Client: This site mixes greasy side chains, charged groups and strand backbone. How does a binder satisfy polar atoms while burying the oily ones? The target is ribosomal RNA adenine dimethylase from Methanoculleus bourgensis: MREVMEQAVREAGIENIAIVGRHWEETNPERDLDPPYDVVFASFSLGMPDLRAAIEKMNRVCSGTVAVFHFAGLPYWEQVMLDTWPDLHGVAYQPGPKADVIFNLLYQMGIYPDVSVSSYEHTLSVPDLDAGVDALRGRLLVETSEQEDTLREYLAARLIEEDDGLVLRHRVHRACIRWESYPTGGA

My starting minibinder is: MSENAKLLYMIGPDFDPNDEAIKKETISFFKFMKENPKSKASLLLDISDDDIKIIADLIRKYL

Backbone model:
């Protein structure tokens, strides 16, 4: 899928954009990339355990601007997780790191980024209830019929009929965090 | 020749290709970088508005 996108970008005559969709932790810049880059743009890709190492690698390959898009609030699937995890799995759900974690880590690294926050509708739209269950089964780690019934009951109570389908309406805040990078030895 | 800014785009597992707002934000980001003369990303000024739309559409379609 990402290889098809790279080819389509080249066919459009756009030669200065490289796309990385593999796990960033496993990307070796010397082997897999062709640094330096004037801009490193990370779109919803910083959910790994060693976030500091990930950012240091981004700074290492960037000779200009780093920009990160990340959730500042909860996406709709994490709100469903918060509401259902105790019934599904017997424990409270712990959300993944959000933009505030990235910002505070950058401050600890001596980097003082620009931050802009916007809100948008981030809606699940499905043709029917079964499709809604299927869309969330993986993220919620639903494996048993009892867990599926729990998810189904949750969605049945919250999905709203719109046009020819069902919608779970959700509004989320997203941050764009930007800083200037200097290879090796950022402040 | 080598005047165009070189960009690395990292796309992760929480990227939602069905999110219309991501297309708008991607276009806004490239336009912001184009208008910022203090940034090396101003070299993206050689990328047309049509090319930016193509990139945003491809990102949504294939990721």
């Amino acid at each position: 899928m990402r290889e098809v996108m790279e080819q389509a970008v080249r066919e459009a005559g756009i030669e200065n954009i490289a796309i990385v969709g593999r796990h960033w932790e496993e990307t070796n810049p010397e082997r897999d990339l062709d640094p330096p880059y004037d801009v490193v743009f990370a779109s919803f890709s910083l959910g790994m355990p060693d976030l500091r190492a990930a950012i240091e690698k981004m700074n290492r390959v960037c000779s200009g601007t780093v920009a990160v898009f990340h959730f500042a609030g909860l996406p709709y699937w994490e709100q469903v997780m918060l509401d259902t995890w105790p019934d599904l799995h017997g424990v409270a759900y712990q959300p993944g790191p959000k933009a505030d974690v990235i910002f505070n880590l950058l401050y600890q690294m001596g980097i003082y980024p620009d931050v802009s926050v916007s809100s948008y509708e981030h809606t699940l739209s499905v043709p029917d209830l079964d499709a809604g269950v299927d869309a969330l089964r993986g993220r919620l780690l639903v494996e048993t019929s009892e867990q599926e019934d729990t998810l189904r009951e949750y969605l049945a109570a919250r999905l709203i009929e719109e046009d020819d389908g069902l919608v779970l309406r959700h509004r989320v805040h997203r941050a764009c965090i930007r800083w200037e990078s200097y290879p090796t030895g950022g402040a | 020749m080598s005047e165009n800014a070189k960009l690395l785009y990292m796309i992760g597992p929480d990227f939602d290709p069905n999110d219309e707002a991501i297309k708008k934000e991607t276009i806004s980001f490239f336009k912001f970088m184009k208008e910022n003369p203090k940034s090396k990303a101003s070299l993206l000024l050689d990328i047309s508005d049509d090319d930016i739309k193509i990139i945003a559409d491809l990102i949504r379609k294939y990721l």

Consultant: The structures here are models, so every effect on binding is a prediction, not a measurement. Your starting binder has no reliable docking position.

Client: Which direction does binding move with L8M/L58Q in the binder?

Consultant: Nowhere; the prediction stays flat. Neither a flexible strand methionine nor a polar helix glutamine settles the pose.

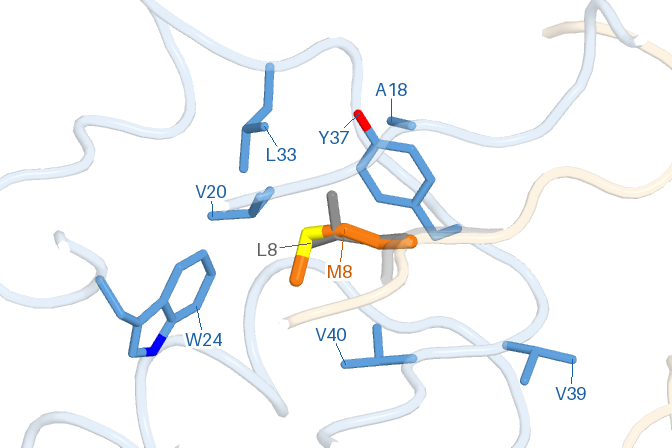
L8M near target W24 and Y37, with old side chains gray, new ones orange and target residues blue. Each close-up shows one of several predicted models, with close polar atoms joined by dashes; the text follows the consensus of the predictions, so the two can differ.

Client: Is F29L/F32S a weaker or stronger partner?

Consultant: Apparently neither. In the first helix, L29 lies against target F41 and F69 and S32 grazes target R178, without predicted benefit.

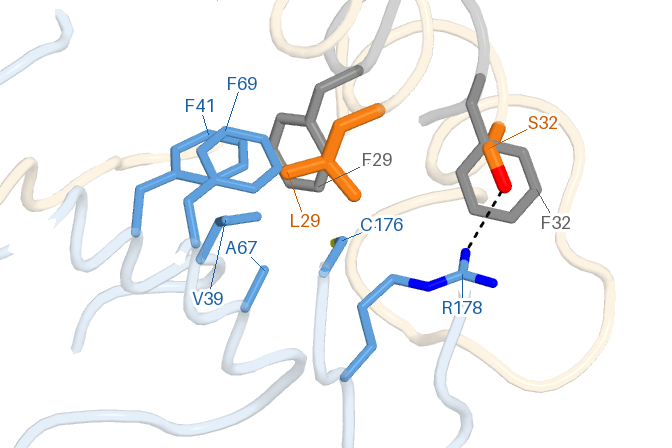
F29L/F32S near target F41, F69 and R178.

Client: Is the binder worse after D14E/D19N?

Consultant: No, it should bind about the same. Lengthening one loop acid and neutralizing another leaves the docking uncertain.

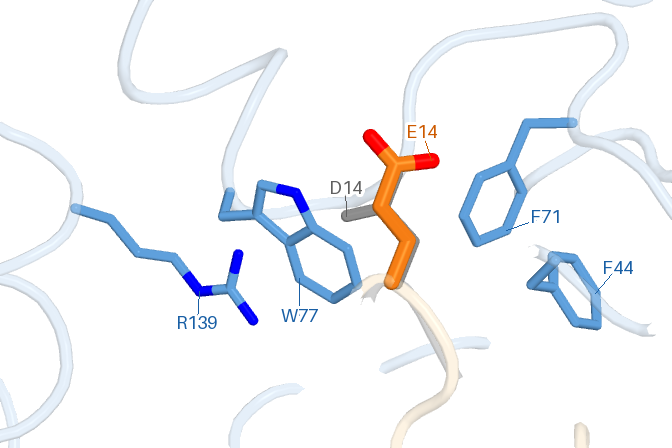
D14E near target W77 and R139.

Client: Is N4D/F29L a stronger binder?

Consultant: No, it is predicted to bind about as well. The pose is unresolved, so L29's earlier contacts look unreliable.

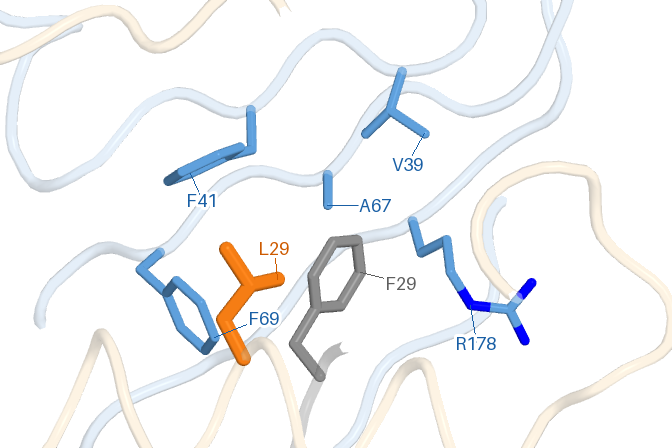
F29L near target F41 and F69.

Client: Does E25M/F29R damage the interface?

Consultant: Yes, predicted binding suffers. The first helix loses an acid and gains a base, but no dependable contacts explain the drop. We keep the starting sequence.

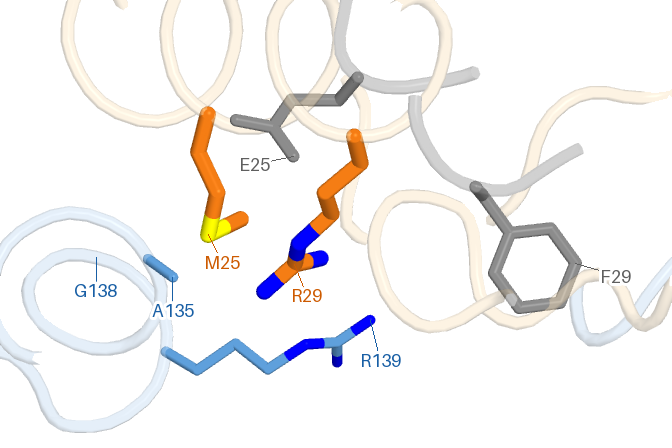
E25M/F29R near target A135 and R139, with the earlier binder superimposed.

Client: Where does binding move with Y9S/T26S?

Consultant: Sharply upward in the prediction, making this the working design. The binder now docks, its first strand pairing with target V39 and F41, its second with target A18 and V20. Yet S9, on the first strand, only brushes target F41, and helical S26 has no lasting contact. Perhaps shedding bulk lets the strands approach, though neither mutation is tested alone.

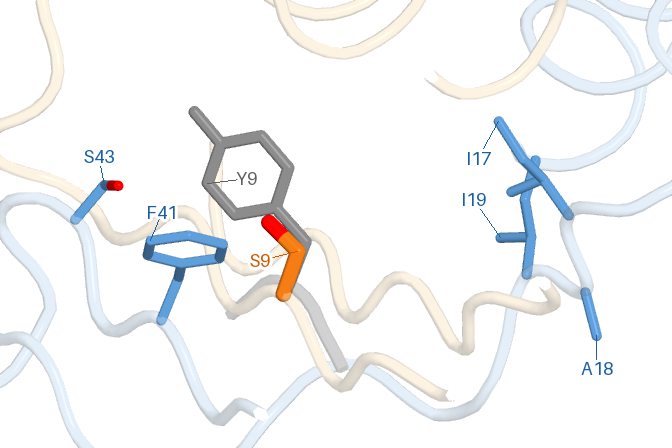
Y9S near target I19 and F41.

Client: Is S39A/K53D weaker or stronger?

Consultant: Neither, by prediction. Loop residue 39 hydrogen-bonds to target N16 through its backbone, which alanine preserves. In the second helix, D53 gives up lysine's contact with target M1, while binder I52 picks up target V4.

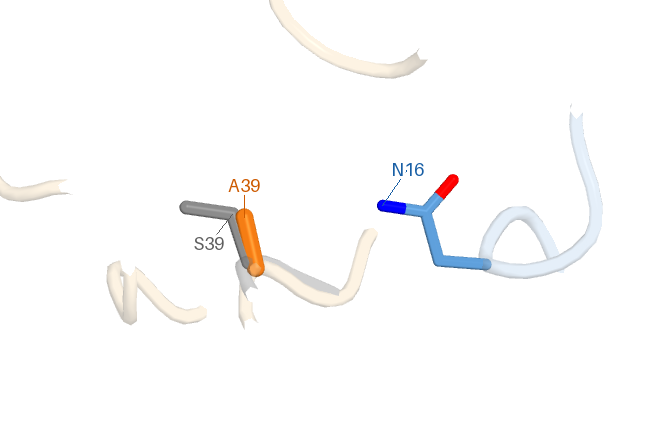
S39A beside target N16.

Client: Does K6G/E25Q bind worse than the working design?

Consultant: No, about the same in the model. Two salt bridges disappear, binder K6 to target D34 and binder E25 to target R174. G6 keeps the backbone bonds to target D38 and V39, suggesting strand pairing matters more than these charges.

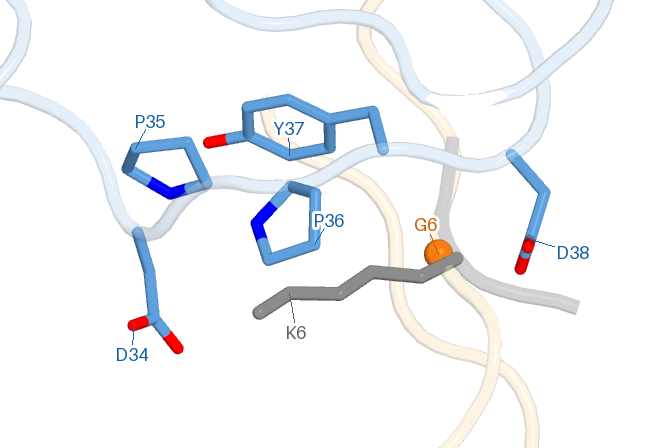
K6G near target D34, Y37 and D38.

Client: Is L8I/L44M stronger?

Consultant: No, comparable binding is expected. Both strand residues stay hydrophobic and against target W24. I8 loses target L33, while M44 trades target G21 and R22 for T27. This patch seems tolerant of shape.

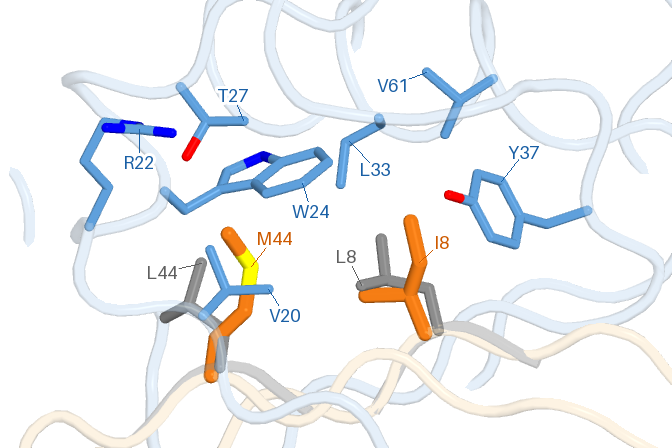
L8I/L44M around target W24, L33 and Y37.

Client: Would L7A/F15L harm the interface?

Consultant: Yes, predicted binding suffers badly. Strand residue L7 rests on target F41, and loop residue F15 on target S43 and F44. Neither smaller replacement holds a contact, the binder shifts, and its K6 leaves target D34. Lost hydrophobic coverage is a plausible cause, from either mutation or both.

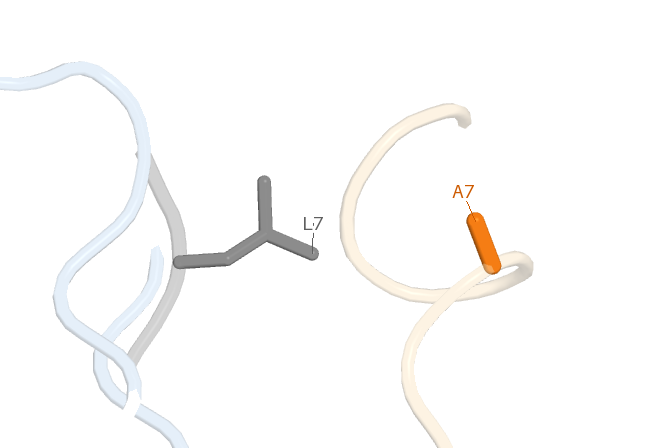
L7A, with the earlier binder superimposed and no target residue close enough to draw.

Client: Which way does D19H/L43V move binding?

Consultant: The prediction stays level. Loop H19 still touches target Y120 and H122, adding a hydrogen bond to target E121's backbone. The shorter V43 loses target I17 but retains I19 and the strand pairing. We still carry only Y9S/T26S.

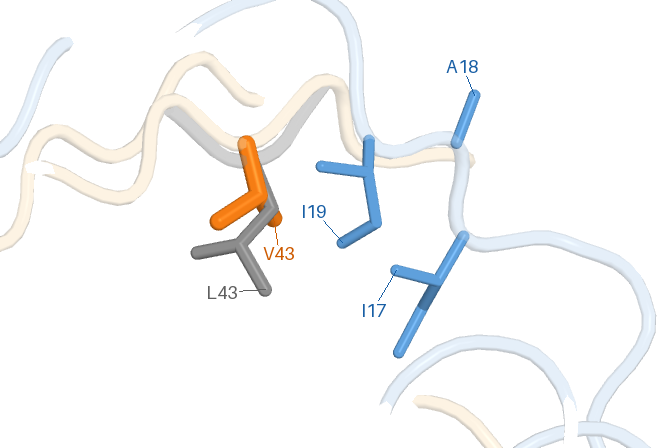
L43V near target I17, A18 and I19.

Client: Is I22N/S39A a weaker or stronger partner?

Consultant: Stronger, the model suggests, and it becomes the working design. In the first helix, I22 leans on target F44; N22 instead hydrogen-bonds to target R174, whose guanidinium suits an amide oxygen. A39 keeps its backbone bond to target N16. Since S39A appeared in an earlier neutral pair, I suspect the asparagine, without proof.

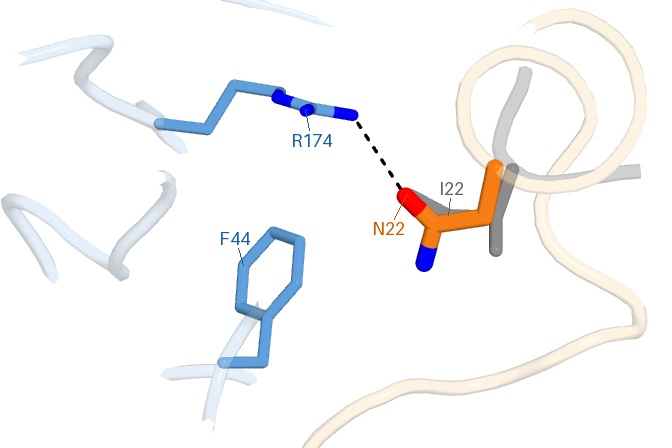
I22N near target F44 and R174.

Client: Is the binder worse after F29L/L43M?

Consultant: Yes, much worse in the prediction. Helical F29 and strand residue L43 both cover target I17, with L43 also reaching I19. Their replacements touch target F41 instead, and binder D19 loses its hydrogen bond to target Y120. V43 gave up I17 harmlessly with F29 present, so losing both contacts may be the trouble. The earlier neutral F29L trials say little, since their parent had no settled pose.

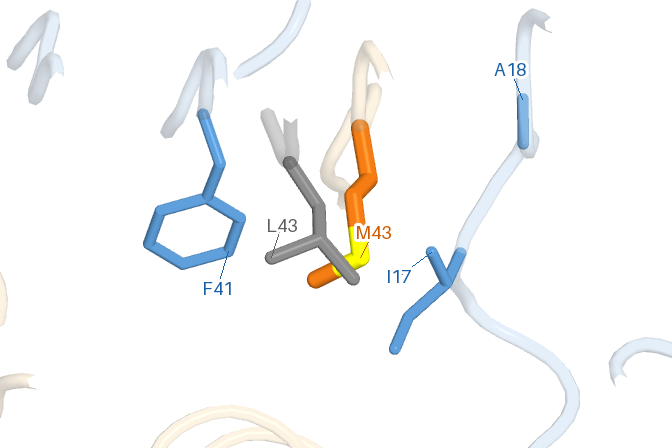
L43M near target I17 and F41, with the earlier binder superimposed.

Client: Is D19E/M33Q stronger?

Consultant: No, it is predicted to be far weaker. The longer E19 loses aspartate's hydrogen bond and packing with target Y120, a residue the tolerated histidine still touched. Helical Q33 keeps methionine's contacts with target N16 and I17, but puts a polar amide against isoleucine. The pose shifts, with binder K40 replacing K6 at target D34. Either mutation could be responsible.

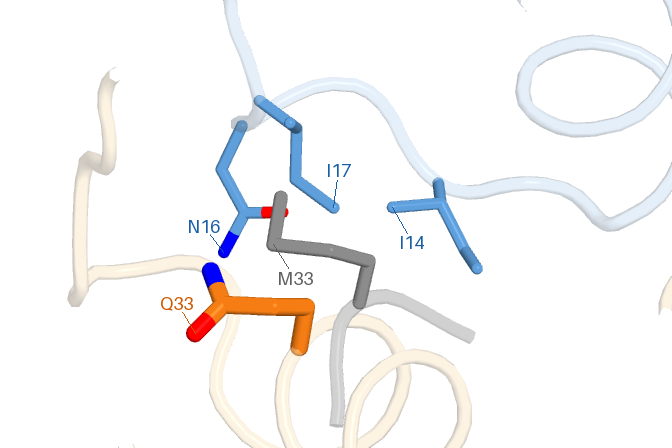
M33Q near target I14, N16 and I17.

Client: Does M10L/I59V damage the interface?

Consultant: No, predicted binding holds. L10 loses target M58 but keeps W24, A42 and its strand pairing. In the second helix, V59 still meets target A8. Both remain hydrophobic, which may suffice.

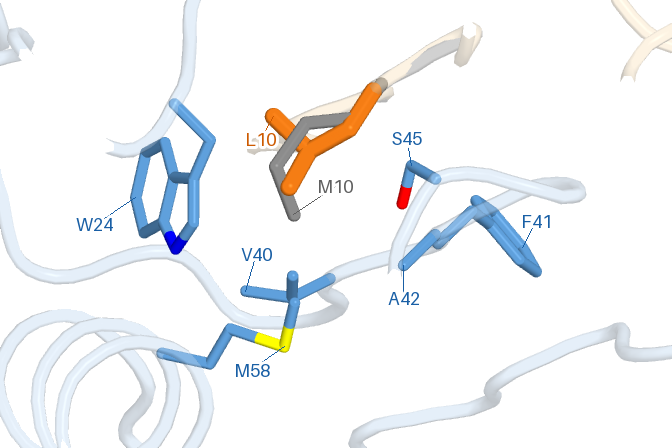
M10L near target W24, A42 and M58.

Client: Which direction does A21V/A56M take binding?

Consultant: Neither way, by prediction. Both helical alanines only skim the target, whereas V21 presses on target Y120 and R174, and M56 on target V4, M5 and A8. Binder F30, L45 and I59 swap partners meanwhile, perhaps offsetting the added packing.

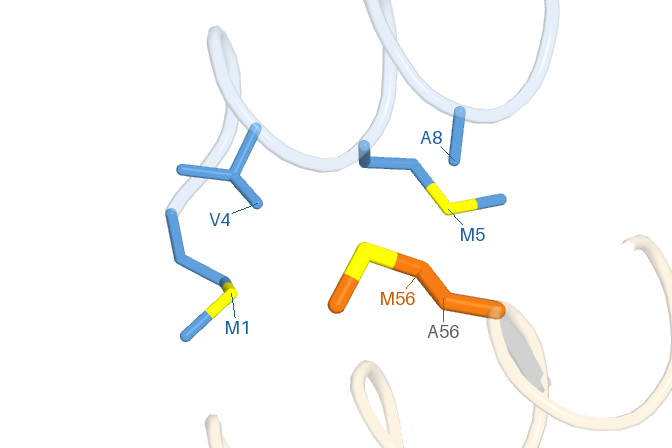
A56M near target V4, M5 and A8.

Client: Which design comes out best?

Consultant: Y9S/I22N/T26S/S39A, with a confidently modelled interface and far better predicted binding than the start: MSENAKLLSMIGPDFDPNDEANKKESISFFKFMKENPKAKASLLLDISDDDIKIIADLIRKYL

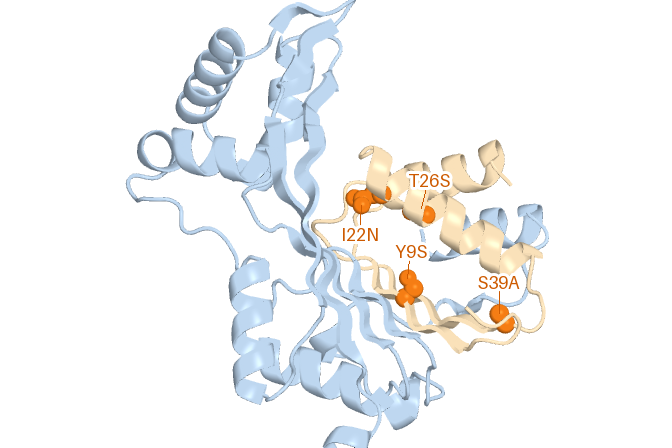
The final complex, target pale blue and binder pale orange, with side chains that differ from the start as orange spheres.

Client: So what does this target want?

Consultant: The predictions favor two binder strands making backbone hydrogen bonds, residues 6 to 12 along target D38 to S43, and 41 to 43 along target N16 to V20. Binder positions 8, 10 and 44 suit hydrophobic side chains around target W24, with some freedom of shape. They also favor L7 on target F41, F15 on target F44, and F29, M33 and leucine or valine at 43 around target I17 and I19.

Among polar residues, the models prefer serines at binder positions 9 and 26, asparagine at 22 facing target R174, and aspartate or histidine at 19 against target Y120. The salt bridges from binder K6 and E25 look dispensable, and extra bulk at 21 and 56 brings no predicted gain.

Avoid shrinking binder 7 and 15 together, uncovering target I17, or combining glutamate at 19 with glutamine at 33. Every trial changes two residues, so these preferences for individual positions remain inferences.